Biochemist: A phenylalanine on a loop marks this site, in the company of arginines and acidic side chains. The target is a DUF371 domain-containing protein from Candidatus Dojkabacteria bacterium: MEEQRKQYMFSCYGHPNILAKHVKTIEFTKDADLTERGDCIVGINSDFDINELKNFSKKVKFICSVIDPETGEKLQSEFKCFVNPDFSSDHEIVLRKSHFDSGRTFGFNLNRGANNLDRRMVELLKNPNQKMEVTIVEGWY

The starting design is a minibinder of 63 residues: MRYLEYDIVRLGSRGMTLSELRDIERAHPELTPALRAALRSAPGLSSSELANALDRAREAEER

Predicted starting complex, target first:
Amino acid sequence: MEEQRKQYMFSCYGHPNILAKHVKTIEFTKDADLTERGDCIVGINSDFDINELKNFSKKVKFICSVIDPETGEKLQSEFKCFVNPDFSSDHEIVLRKSHFDSGRTFGFNLNRGANNLDRRMVELLKNPNQKMEVTIVEGWY
Amino acid sequence: MRYLEYDIVRLGSRGMTLSELRDIERAHPELTPALRAALRSAPGLSSSELANALDRAREAEER
């Protein structure tokens, strides 16, 4: 029998300047604006709650999900990392392949950077009204 | 002494002006030349983008 896993879902939104090209990081921010220099940022206007984020430990999976408004198709991309116990930001979630320790870093040892977000998802996220749902699942895999 | 990250968040969702940049530099005399250069490249960036630039400069200095 599969055990239920601790999980938490938050929302973020697209922006015309989302490139999702960074190889080593992926990021979600509460900022309301973005330039093309933020090439690791894949969602803005995020509504996550730091108190919920601090409940996670060890290994997590991020499941990023959009619905194509024309077809109804659900598109997903997954990212895996180890939780940083020193995480303390209420403004952004940064996942990194490296072990650079900062309070903005939610996860280390990230398996895939922002450049691995499905390109169809990236095109939909160019629309600032496009919602992306992000589910964080704790567990062994 | 004010924490740099707090100043970035307080200012950053609308982007940073040159005046705000100078206020932050004045408040943080401990910034290294590399961090000052990253901060000076900041006009027009969001707060998360500026924080990313500063973290990249910090990581490079550790090498």

How do they meet?

Structural biologist: Every structure and binding effect here is predicted by computation, and none is measured. The binder mainly uses its fourth helix, which runs from the target's Asp31 past Arg104 to Phe100. Each step alters the best design so far, the template.

Biochemist: What does S46T do? Binder Ser46, in the loop before that helix, touches and hydrogen-bonds to target Asp31.

Structural biologist: It ranks better and becomes the template. Threonine keeps the bond and rests against target Asp33 and Leu34, while binder Glu49 lets go of Leu34 and binder Ser13 reaches Asp31. The added methyl probably improves the fit against this target loop.

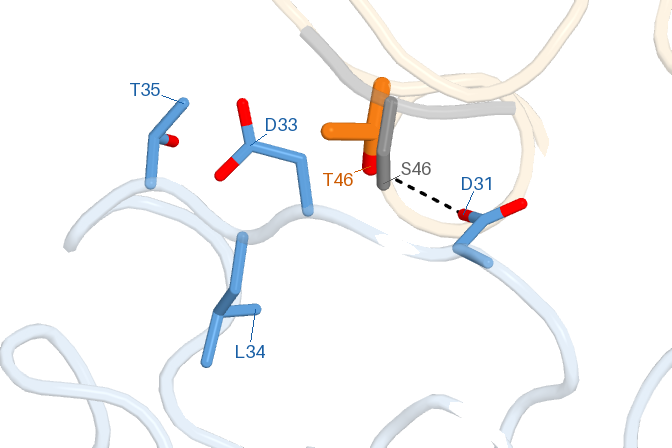
S46T beside target Asp31, Asp33 and Leu34, with the old side chain gray, the new one orange and target residues blue. Dashes in these pictures mark polar contacts in a single prediction; the text goes by what most predictions agree on, which may be fewer bonds.

Biochemist: And P43E? That loop proline only grazes target Arg37.

Structural biologist: Predicted affinity is higher, so the swap stays. Glutamate has equally little contact with Arg37, leaving the gain unexplained.

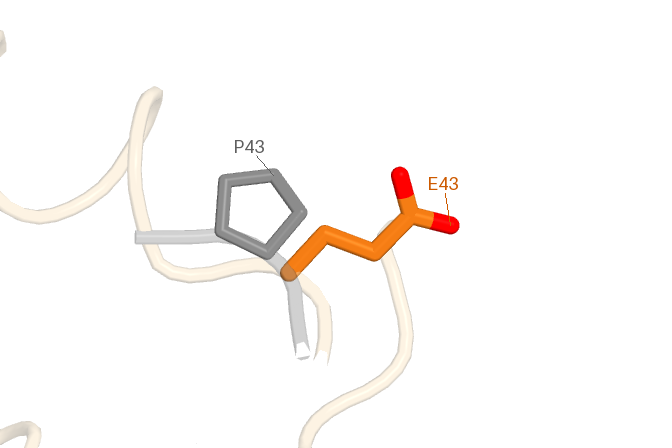
P43E, with no target residue near enough to draw.

Biochemist: Binder Asn52, on the fourth helix, hydrogen-bonds to target Glu27 and Arg104. What about N52D?

Structural biologist: It ranks about level, and the template stands. Aspartate forms a salt bridge with Arg104 but sits near the negative Glu27, so attraction and repulsion may cancel.

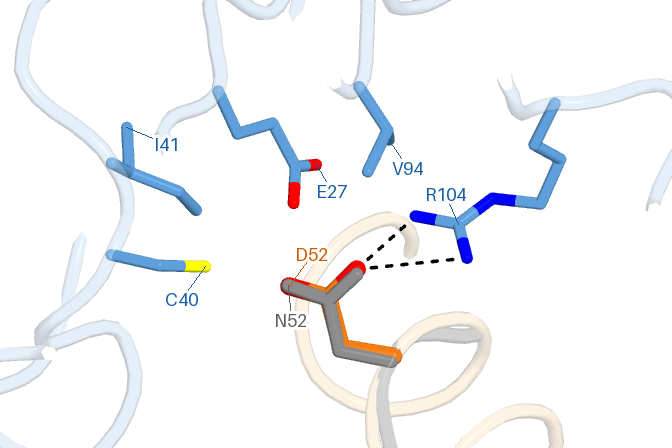
N52D with target Glu27 and Arg104.

Biochemist: Next come A51V and R58W together. On the same helix, Ala51 lies against target Arg104 with a backbone hydrogen bond, and Arg58 leans on target Phe100.

Structural biologist: The pair is far inferior by the score and is dropped. The binder cannot be placed reliably, so its contacts are unknown. Either larger side chain could crowd the interface.

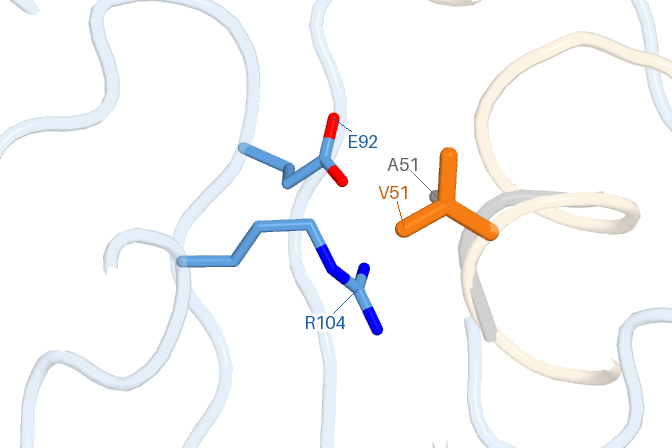
A51V with target Glu92 and Arg104.

Biochemist: How does V9N fare? Val9, on the binder's first helix, touches target His91.

Structural biologist: Predicted binding hardly changes, and valine stays. Asparagine also touches His91, suggesting that this contact needn't be hydrophobic.

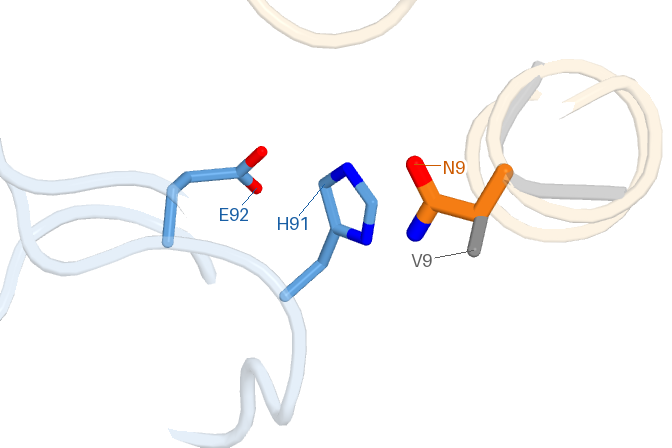
V9N with target His91 and Glu92.

Biochemist: Take S13K with D55M. The binder's loop residue Ser13 touches target Asp31 and Ala32, bonding to the latter's backbone. Its fourth-helix Asp55 forms salt bridges with target Arg96 and Arg104 and contacts Phe100.

Structural biologist: That is a much poorer predicted binder, and neither swap is kept. Lysine finds no lasting partner. Methionine touches Arg96 and Phe100 but cannot pair with a charge. New contacts elsewhere, including a salt bridge from binder Glu59 to Arg96, don't compensate. Losing the aspartate's charge is a plausible cause, though losing the serine's bond may matter too.

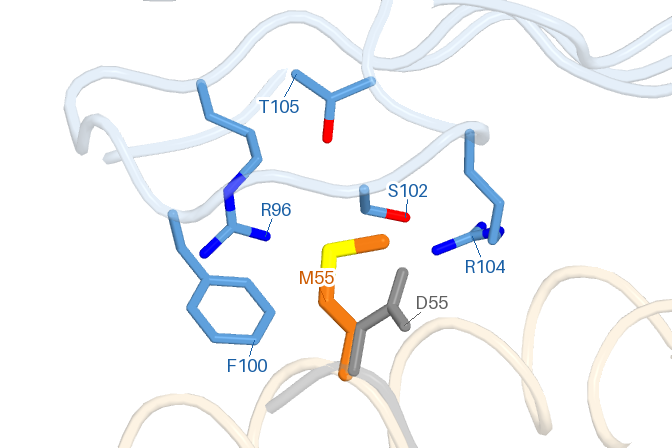
D55M with target Arg96, Phe100 and Arg104.

Biochemist: What of S41Y? Ser41, on the binder's third helix, hydrogen-bonds through its backbone to target Arg37.

Structural biologist: The ranking is much the same, so serine remains. Tyrosine makes the same bond, which presumably depends little on the side chain.

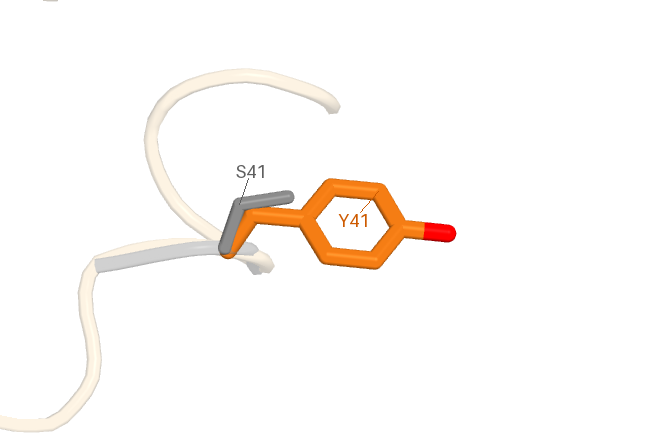
S41Y, with no target residue within drawing range.

Biochemist: Now E49D with D55Y. Binder Glu49, early in the fourth helix, nestles against target Thr35 and Gly38, bonding to both backbones and the threonine's side chain. Binder Asp55 holds those target arginines.

Structural biologist: Together they are predicted to weaken binding greatly, and the template stands. No dependable arrangement emerges. A shorter acid might miss the loop, and tyrosine trades charge for bulk, but this step can't separate the two.

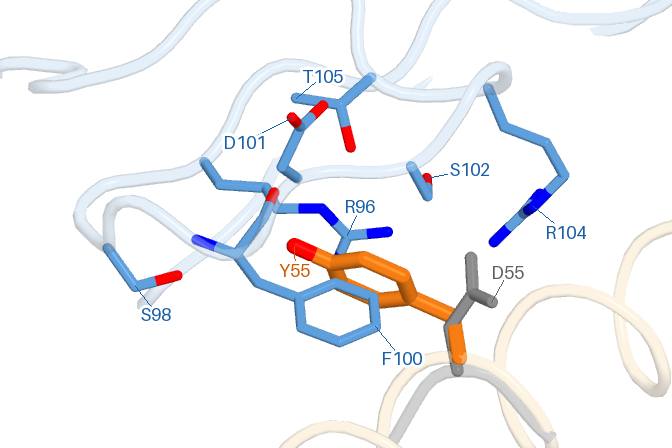
D55Y laid onto the earlier design's pose, with target Arg96, Phe100 and Arg104.

Biochemist: And E49D with E62D? Binder Glu62, near the helix's end, touches target Phe100.

Structural biologist: This ranks far worse too and is discarded, again without a trustworthy placement. Both swaps preserve charge, so length seems to matter. Suspicion falls on E49D, common to both steps, although it isn't isolated.

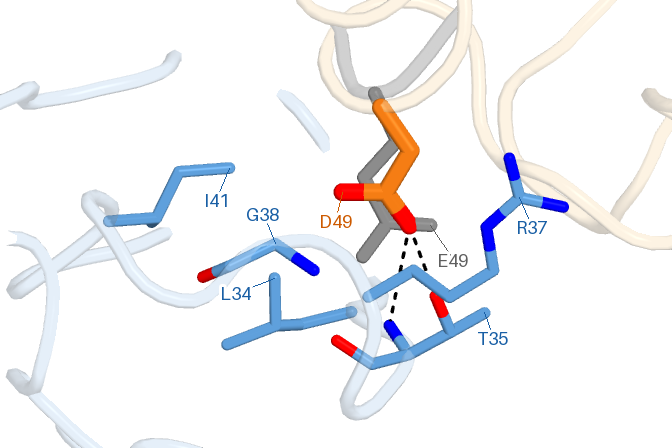
E49D with target Thr35, Arg37 and Gly38.

Biochemist: What happens with T46Q? In the template, Thr46 hydrogen-bonds to target Asp31 and touches Asp33.

Structural biologist: It is roughly a tie, and threonine is retained. Glutamine touches both aspartates without the bond, and binder Glu49 regains target Leu34. Contact with Asp33, which serine lacks, may be what both replacements offer.

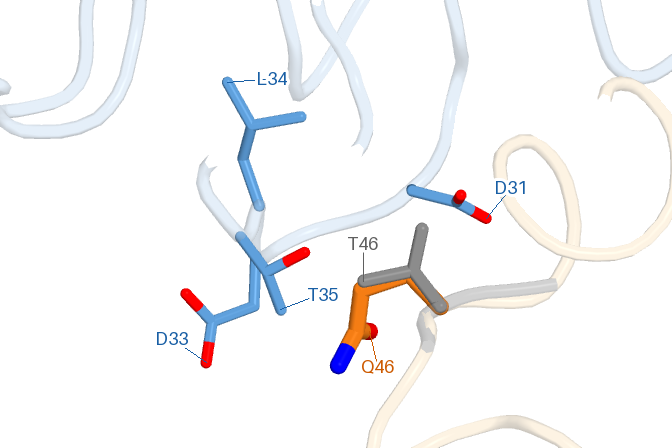
T46Q with target Asp31, Asp33 and Leu34.

Biochemist: Consider D55E with R56L. Binder Asp55 pairs with target Arg96 and Arg104. Its neighbor Arg56 touches and hydrogen-bonds to target His22 and forms a salt bridge with Asp39.

Structural biologist: Predicted affinity is lower, so both are left behind. Glutamate keeps the salt bridges and Phe100 contact and bonds to target Ser102, but leucine has no stable partner. Binder Arg58 and Glu62 also leave Phe100, and binder Glu59 loses a bond to target Ser98. The cost could come from the missing arginine or from the longer acid shifting the helix.

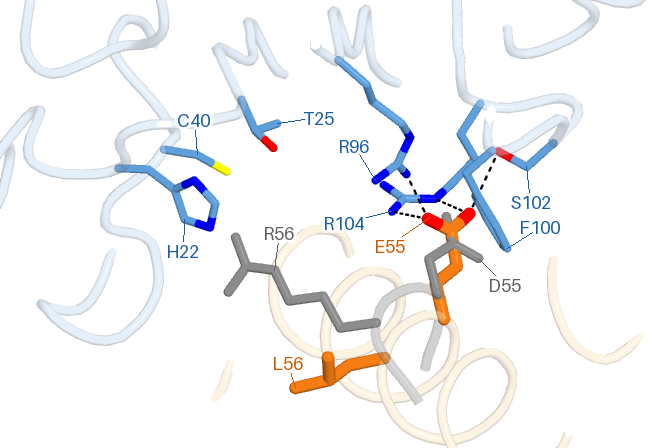
D55E and R56L with target His22, Arg96, Ser102 and Arg104.

Biochemist: What about E49G alone, replacing the binder glutamate that bonds to target Thr35 and Gly38?

Structural biologist: By the score it is far inferior, and glutamate stays. Glycine merely brushes target Asp31, and the bonds to the loop are gone. That suggests the glutamate is an anchor, though glycine may also loosen the helix.

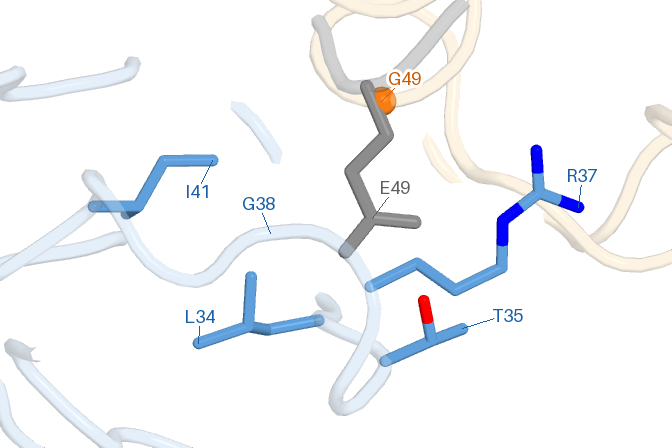
E49G with target Thr35, Arg37 and Gly38.

Biochemist: Then S48D with E59P, both on the fourth helix. Ser48 hydrogen-bonds to target Thr29, Asp31 and Glu92, while Glu59 bonds to target Ser98 and touches Phe100.

Structural biologist: The variant ranks much worse and is set aside. Its position on the target is uncertain. Aspartate would probably be repelled by the target's acids, and proline could disrupt the helix, so either might be responsible.

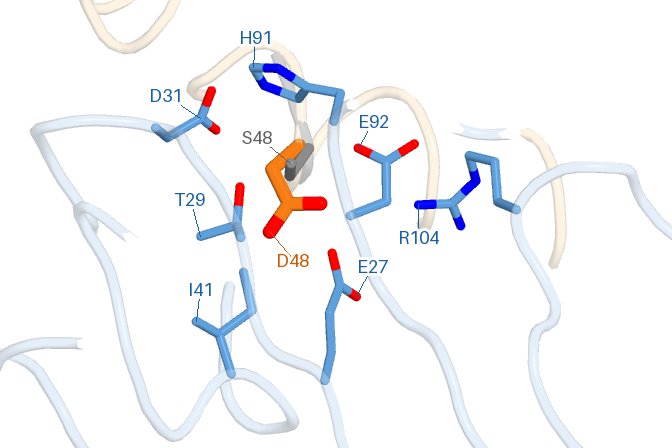
S48D laid onto the earlier design's pose, with target Thr29, Asp31 and Glu92.

Biochemist: Back at binder Val9, against target His91, what does V9Q do?

Structural biologist: Predicted affinity is about equal, leaving the template as it is. Glutamine keeps that contact and adds a hydrogen bond to target Asp90, which perhaps only replaces one to water.

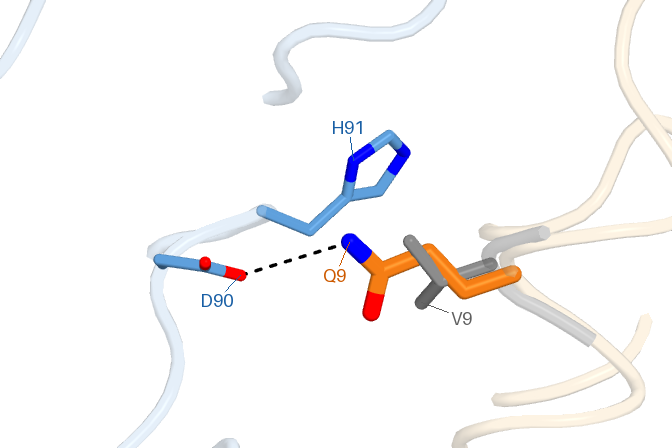
V9Q with target Asp90 and His91.

Biochemist: And E59I, where the binder's glutamate meets target Ser98 and Phe100?

Structural biologist: There is little change in rank, and it isn't adopted. Isoleucine keeps Phe100 and gives up Ser98, while binder Glu49 picks up target Arg37. The Ser98 bond appears dispensable.

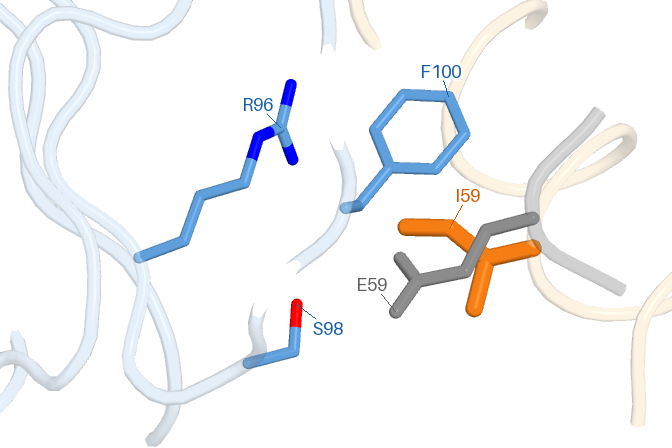
E59I with target Arg96, Ser98 and Phe100.

Biochemist: How about E5Y with S47T? Glu5, on the binder's first helix, has no regular target contact. Ser47, starting the fourth, hydrogen-bonds to target Asp31 and His91.

Structural biologist: This is a better predicted binder, and both swaps enter the template. Tyrosine lies against target Arg104, threonine scarcely reaches the serine's partners, and binder Arg14 now touches target Asp33. An aromatic ring against arginine may outweigh the lost bonds, but neither swap can be credited alone.

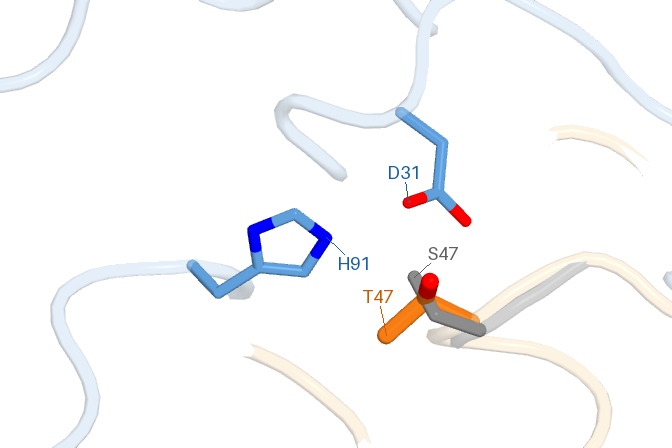
S47T with target Asp31 and His91.

Biochemist: What does E49R do, at the binder glutamate held by target Thr35 and Gly38?

Structural biologist: It is predicted to weaken binding sharply and isn't kept. No reliable complex is modelled. Arginine is longer and donates hydrogen bonds where glutamate accepts them, so it probably cannot engage that loop in the same way.

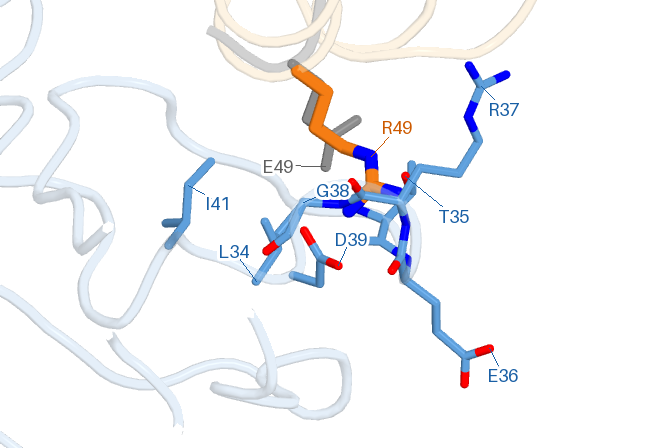
E49R laid onto the earlier design's pose, with target Thr35, Arg37 and Gly38.

Biochemist: Which design comes out best overall?

Structural biologist: The one carrying E5Y, P43E, S46T and S47T. It ranks far better than the start, and its interface is predicted with confidence: MRYLYYDIVRLGSRGMTLSELRDIERAHPELTPALRAALRSAEGLTTSELANALDRAREAEER

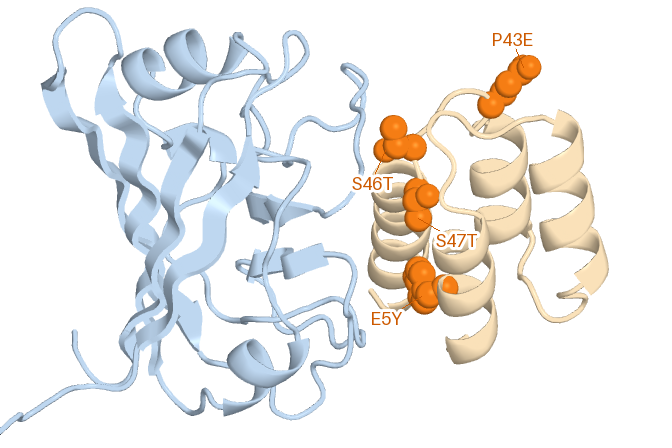
The final complex, target pale blue and binder pale orange, with the side chains from E5Y, P43E, S46T and S47T as orange spheres.

Biochemist: So what does this target want from a binder?

Structural biologist: The predictions favor preserving the fourth helix's polar contacts. The clearest case is binder Glu49, whose acid reaches target Thr35 and Gly38. Paired swaps suggest, less firmly, a small hydroxyl at binder position 48 for target Thr29, Asp31 and Glu92, a small residue at 51 beside target Arg104, an acid at 55 for target Arg96 and Arg104, and arginine at 56 for target His22 and Asp39. The helix's end covers target Phe100, with either glutamate or isoleucine serving at 59.

The predicted gains lie around that core: threonine at binder position 46, glutamate at 43, and tyrosine at 5 together with threonine at 47. Positions 9, 41 and 52 tolerate the swaps tried without benefit. The predictions argue most directly against removing or reversing the acid at 49 and, on paired evidence, against shortening it, uncharging 55, enlarging 51 and 58 together, or combining an acid at 48 with proline in the helix.